Interviewer: What is the target?

Designer: A response regulator from a Chloroflexota bacterium, possibly just one domain of it.

Interviewer: We start from a 64-residue minibinder.

The target sequence is: MTSDEPEATTHNETNRQTILLVVDDDEDIGEFIAQALKDETPYQVLHVTDAARALETINSIKPSLFILDYSLPGIDGLKLADHLHLVEGLETIPIVMMSAVSPPAKEMRKRKITFLSKPFELNDLFATIEKLLAEQKK

The starting binder is: MSAERRREYLEIIEKFYERAERELSPEEYEEFLRVFEGPRRRLNNGSPESFRKFIERIARFLGL

Predicted complex (target, then binder):
Amino acid sequence: MTSDEPEATTHNETNRQTILLVVDDDEDIGEFIAQALKDETPYQVLHVTDAARALETINSIKPSLFILDYSLPGIDGLKLADHLHLVEGLETIPIVMMSAVSPPAKEMRKRKITFLSKPFELNDLFATIEKLLAEQKK
Amino acid sequence: MSAERRREYLEIIEKFYERAERELSPEEYEEFLRVFEGPRRRLNNGSPESFRKFIERIARFLGL
Repeated sequence: MTSDEPEATTHNETNRQTILLVVDDDEDIGEFIAQALKDETPYQVLHVTDAARALETINSIKPSLFILDYSLPGIDGLKLADHLHLVEGLETIPIVMMSAVSPPAKEMRKRKITFLSKPFELNDLFATIEKLLAEQKK
Repeated sequence: MSAERRREYLEIIEKFYERAERELSPEEYEEFLRVFEGPRRRLNNGSPESFRKFIERIARFLGL
């Protein structure tokens, strides 16, 4: 299957197309995390404050990784993760779950979710994201 | 660091200061201001990392 991909001259094409979606109802923390990610990584970063906005966003944007708060208004992050992974094209998109409480490990492993316990250092978040994105690309 | 990125971090810092004033007692808020006065002045020549670490310290002070 030989399609002439015109983007062979740009080695960073995946970085410019890589989108991180942060879902966190705490506007202060969510905006801070998003800005830190924008500065530390070459990726595009979007922040929304609830599950409905996240589900709306994926109608037009295909994220490469989700960063979800476990505690969201009206729905927990595990339920949101289930909804996101049912969307065509997003079934295997990695999810980082931020939580002050530990969800059952079996539930997170079954859902292909990486847990990050609050409070966490942003450098741990950055390292986790790079690891997951590297694993997704084969 | 671009002027736009600097402005965005400064806006984030202002929101955390407003939150600190709302959530801390007057005595605790006075201590907060005193603790962060010096570090805030050093941000004028800061990298994104220095802004990030400053905000992380504020968030930790607030229990976030």

Where does it sit?

Designer: On a mostly helical surface, where the target's hydrophobic I29, F32 and L122 lie among acidic residues, including D26, D28, E31, D39 and E40. The binder meets it mainly with helices 1 and 3. Every structure and binding change here is computed, not measured. Each candidate mutates the reference, the best binder so far, and is compared with it.

Interviewer: Is R19->H, in helix 1, predicted to bind the target more weakly or more strongly than the reference?

Designer: Far more weakly, most likely. The binder's R19 forms salt bridges with the target's D26 and D28, and with histidine no reliable complex emerges. Histidine is shorter and mostly neutral, so it probably cannot replace those bridges.

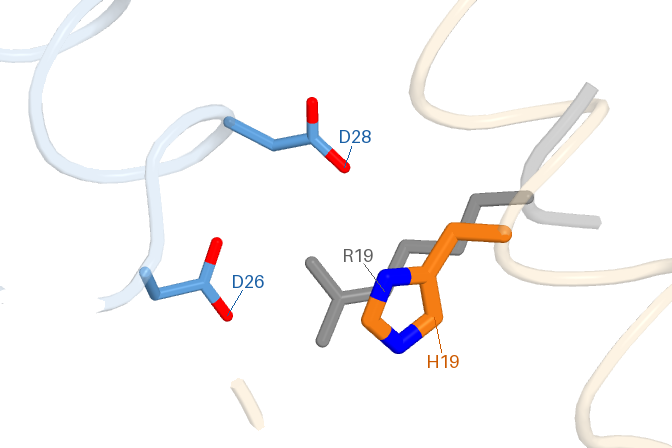
R19->H beside the target's D26 and D28, with the old side chain gray, the new one orange and target residues blue. Only one of the repeated predictions is pictured each time, with dashes for its possible hydrogen bonds; the description keeps to bonds found in a majority of the models.

Interviewer: Does E56->R, in helix 3, make the modelled association less stable?

Designer: No, predicted stability is about the same. Both side chains lie against the target's F32 and L122, while a hydrogen bond to the target's backbone moves from L122 to F120. The binder's R52 also gains a salt bridge to the target's D39. Charge seems to matter little at position 56, and we keep the glutamate.

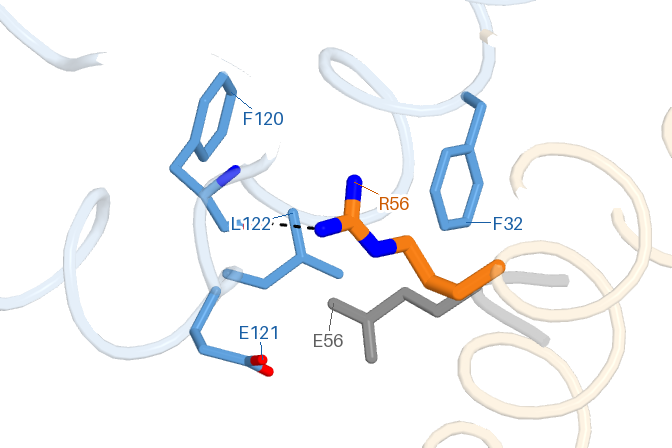
E56->R with the target's F32, F120, E121 and L122.

Interviewer: Any expected binding benefit from Y9->Q with I12->Y, both in helix 1?

Designer: None, the pair is a large predicted liability. The binder's Y9 rests on the target's Q35 and D39 and hydrogen-bonds to D39, while I12 nestles against F32 and Q35. The candidate cannot be placed with confidence. Losing one ring or crowding in another could each be responsible.

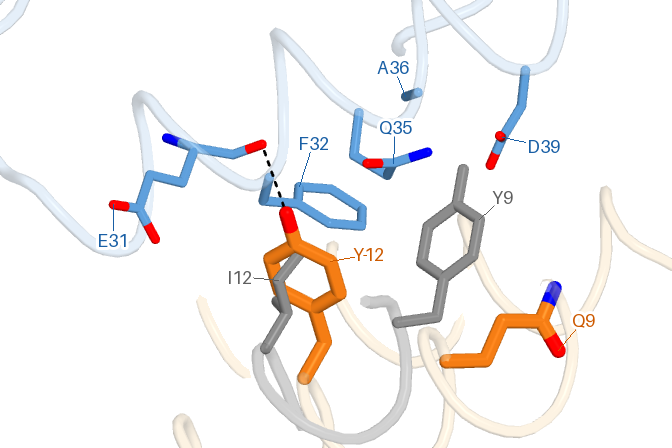
Y9->Q and I12->Y near the target's F32, Q35 and D39.

Interviewer: Does Y9->T, together with P48->Y in helix 3, hurt computed binding?

Designer: Yes, it hurts predicted binding badly. Threonine only grazes the target's D39, losing the tyrosine's hydrogen bond and its contact with Q35. The new Y48 leans on D39, which proline hardly reached, and the binder's F16 picks up the target's F32. I suspect the loss at position 9 outweighs those gains, but the mutations aren't separated.

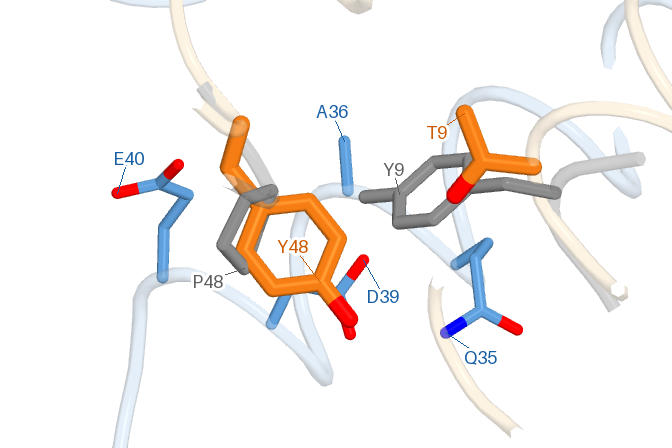
Y9->T and P48->Y with the target's Q35, A36, D39 and E40.

Interviewer: True or false: F16->V with R19->H, both in helix 1, is expected to make a weaker binder.

Designer: True, it is predicted to be much weaker. The binder's F16 covers the target's D28 and I29, beside R19's salt bridges, and with both replaced no dependable arrangement appears. R19->H does that alone, so we learn little about valine.

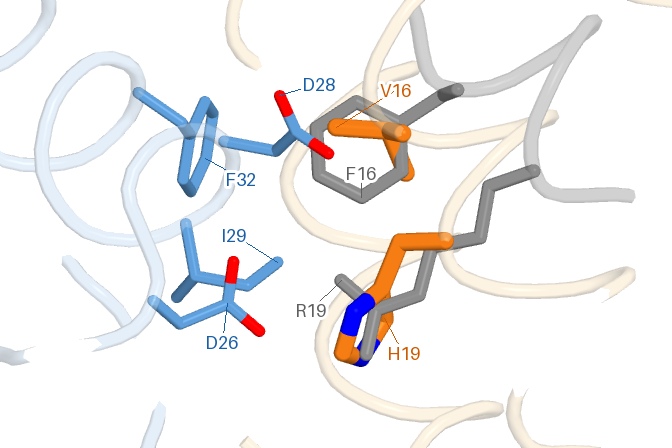
F16->V and R19->H near the target's D26, D28, I29 and F32.

Interviewer: Is F16->K alone predicted to bind more weakly or more strongly?

Designer: Much more weakly, in all likelihood. Lysine might seem suited to the target's acidic D28, but the model cannot settle on a complex. A flexible, charged chain is probably a poor substitute for a flat, nonpolar ring against the target's I29.

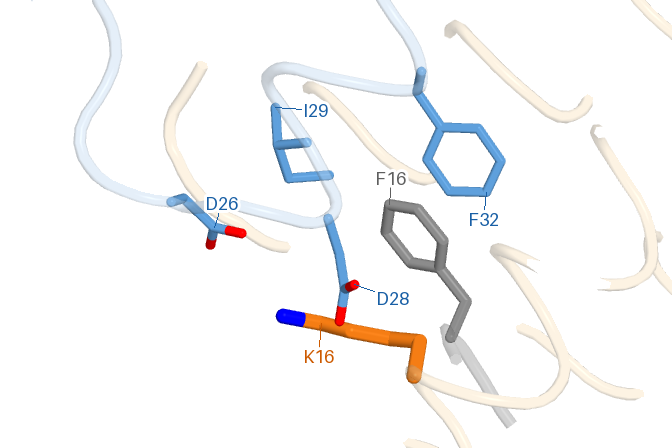
F16->K near the target's D26, D28, I29 and F32.

Interviewer: Does Y9->R with F16->V destabilize the modelled association?

Designer: Yes, it is expected to be far less stable. Arginine could in principle pair with the target's D39, yet no trustworthy placement is found. Helix 1 loses the ring against the target's Q35 and D39 and the ring against D28 and I29, and I can't divide the blame.

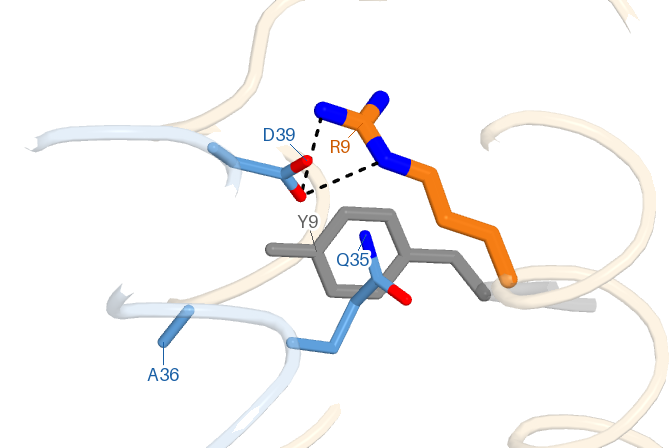
Y9->R near the target's Q35, A36 and D39.

Interviewer: Is there any benefit from F16->Y?

Designer: None, the model makes it a severe liability. Only a hydroxyl is added, yet the binder's position becomes uncertain. Perhaps the spot by the target's D28 and I29 has no room for it, or buries it without a partner. Along with the lysine result, this suggests a need for a closely fitting, nonpolar side chain.

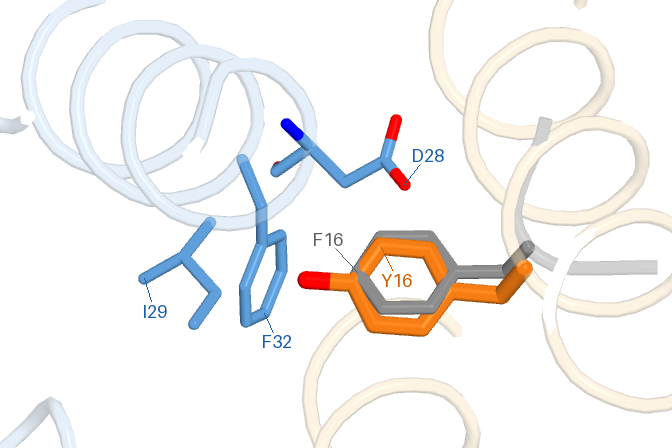
F16->Y near the target's D28, I29 and F32.

Interviewer: Does P48->I, in helix 3, hurt modelled binding?

Designer: No, it helps predicted binding greatly. Proline only brushes the target's D39, whereas isoleucine sits against both D39 and E40. Even acidic side chains have nonpolar stems to lean on, which may explain the gain. The binder's F16 also reaches the target's F32, and R52 gains a hydrogen bond to N123. This becomes the reference.

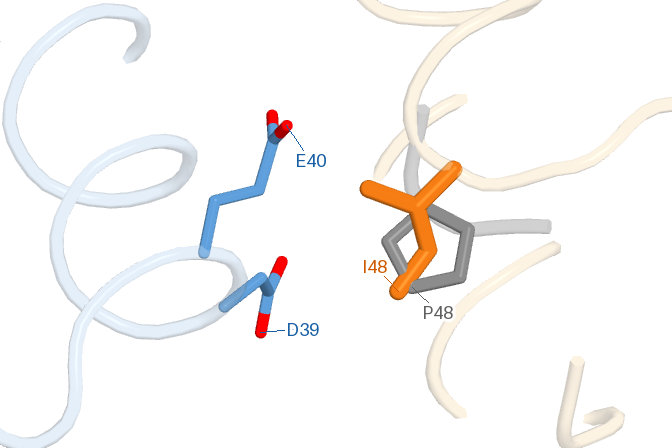
P48->I with the target's D39 and E40.

Interviewer: True or false: R5->Q in helix 1, with R52->I in helix 3, weakens computed binding.

Designer: False, the prediction is a stronger binder. Q5 stays against the target's D39, with a hydrogen bond replacing the salt bridge. R52 touched the target's F32, L122 and F126, bridged to E40 and hydrogen-bonded to N123. I52 gives up those polar links and F126, fitting against F32, A36, E40 and L122. Elsewhere, the binder's E8 gains contact with the target's Q35, and F16 loses F32. Isoleucine plausibly suits this largely hydrophobic patch, though neither mutation is tested alone. Both are carried forward.

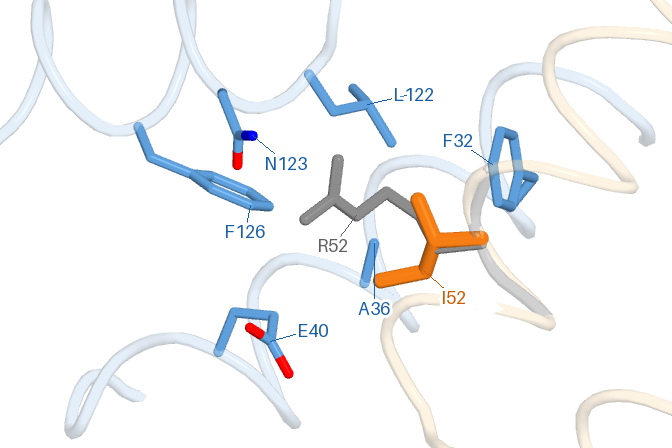
R52->I with the target's F32, A36, E40, L122, N123 and F126.

Interviewer: Is E8->K in helix 1, with E49->Q in helix 3, expected to bind more weakly or more strongly?

Designer: More strongly, most likely. K8 lies against the target's Q35, as the glutamate did. E49 scarcely reached the target's N123, but Q49 hydrogen-bonds to both N123 and E40. Each mutation also removes a negative charge facing an acidic surface, so either may contribute. Both join the reference.

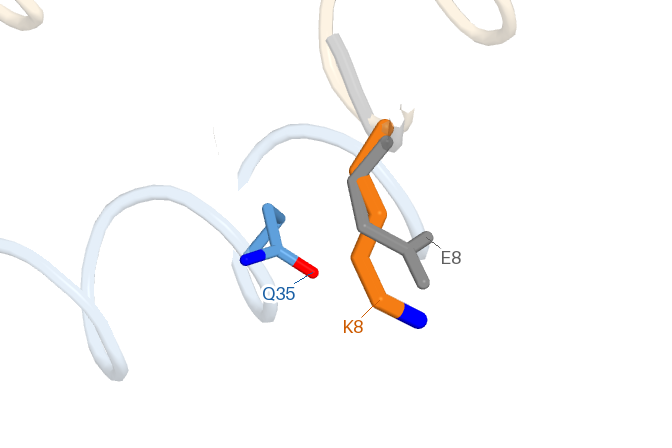
E8->K beside the target's Q35.

Interviewer: Does R60->K, in helix 3, make the predicted association less stable?

Designer: No, computed stability hardly changes. Arginine only skims the target's P119 and F120, and lysine makes no lasting contact, so there seems little to lose. The reference keeps R60.

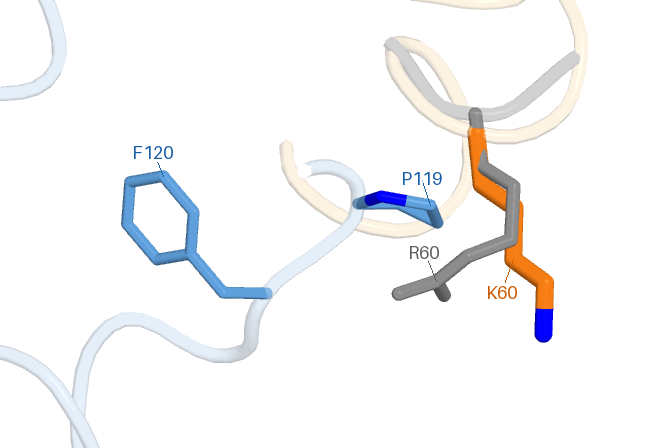
R60->K near the target's P119 and F120.

Interviewer: Any benefit from E56->M with R60->W, both in helix 3?

Designer: None, they are a predicted liability. Methionine keeps contact with the target's F32 and L122 but loses the backbone hydrogen bond. Tryptophan settles on the target's P119, and the binder's Y9 gains F32. However, the binder's I12 loses the target's E31, I48 loses E40, and Q49 loses its bond to N123. The missing backbone bond, which both glutamate and arginine supplied, may matter, or the bulky ring may shift the binder.

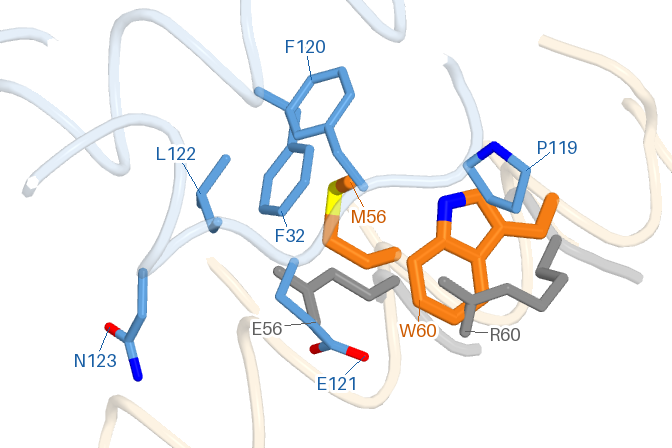
E56->M and R60->W with the target's F32, P119, F120 and L122.

Interviewer: Does K8->Q, with A59->H in helix 3, hurt predicted binding?

Designer: Yes, modelled binding suffers. Q8 keeps contact with the target's Q35 and adds a hydrogen bond, while H59 presses on the target's I29, which alanine hardly met. Those contacts don't explain the decline. Lost positive charge or a polar ring beside I29 might, and we keep neither mutation.

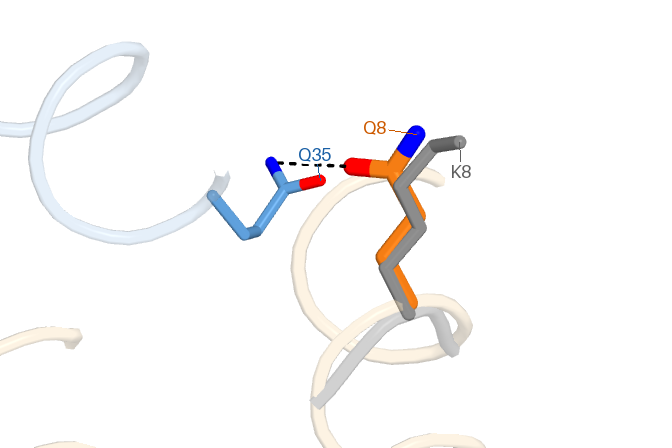
K8->Q beside the target's Q35.

Interviewer: True or false: R19->E is expected to make a weaker binder.

Designer: True, far weaker by prediction. The salt bridges give way to a negative charge close to the target's D26 and D28, which should repel it. Together with histidine, this points to a need for positive charge there.

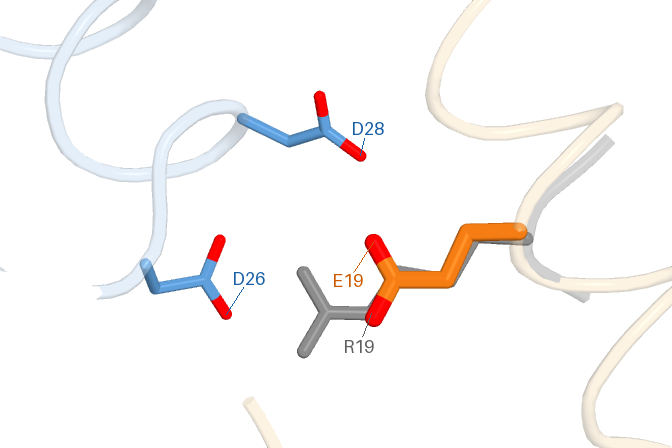
R19->E beside the target's D26 and D28.

Interviewer: Is Y9->Q, with L64->F in the binder's terminal loop, predicted to bind more weakly or more strongly?

Designer: Far more weakly, most likely. Q9 still hydrogen-bonds to the target's D39 but lacks the ring's close fit against Q35 and D39. F64 touches the target's I29, as leucine did. The binder's F16 and F51 gain the target's F32, and I52 gains F126. Meanwhile Q5 no longer rests on D39, I12 loses E31, and Q49 loses its bond to E40. The hydrogen bond alone may not be enough at position 9, although F64 could share the blame.

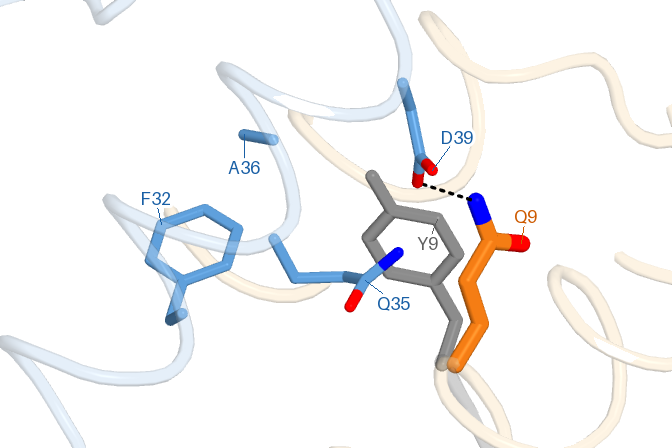
Y9->Q with the target's F32, Q35, A36 and D39.

Interviewer: Which design is best overall?

Designer: The one carrying R5->Q, E8->K, P48->I, E49->Q and R52->I. It is predicted to bind far better than the start, with a confidently modelled interface.

Its sequence is: MSAEQRRKYLEIIEKFYERAERELSPEEYEEFLRVFEGPRRRLNNGSIQSFIKFIERIARFLGL

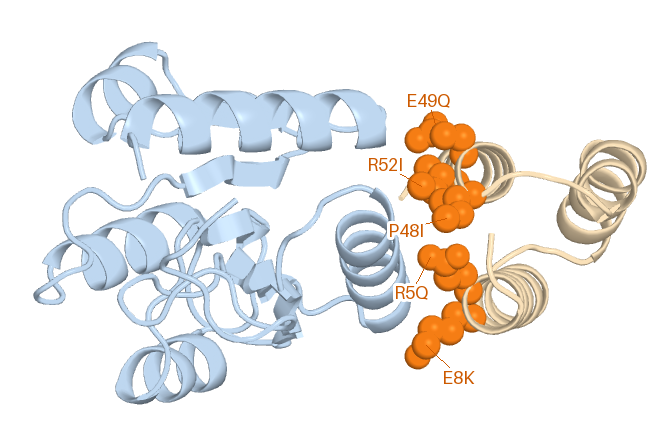
The whole final complex, with the target pale blue, the binder pale orange and side chains that differ from the start as orange spheres.

Interviewer: So what does this target want from a binder?

Designer: The predictions favor a nonpolar center with charged and polar partners around it. The binder's I12, I52 and I55 gather on the target's F32, F16 and L64 cover I29, and I48 lies against D39 and E40. Around them, the binder's R19 pairs with the target's D26 and D28, K15 with E31, and K53 with E121. The binder's Q5 and Y9 hydrogen-bond to D39, and Q49 to E40 and N123. Position 56 accepts either charge, in both cases with a long side chain that bonds to the target's backbone.

The predictions argue against replacing F16, even with tyrosine, and against histidine or glutamate at 19. Y9 also looks worth keeping, since every candidate without it fares far worse, though always alongside another mutation. Extra bulk at 59, 60 or 64 brings no predicted gain in the combinations tried.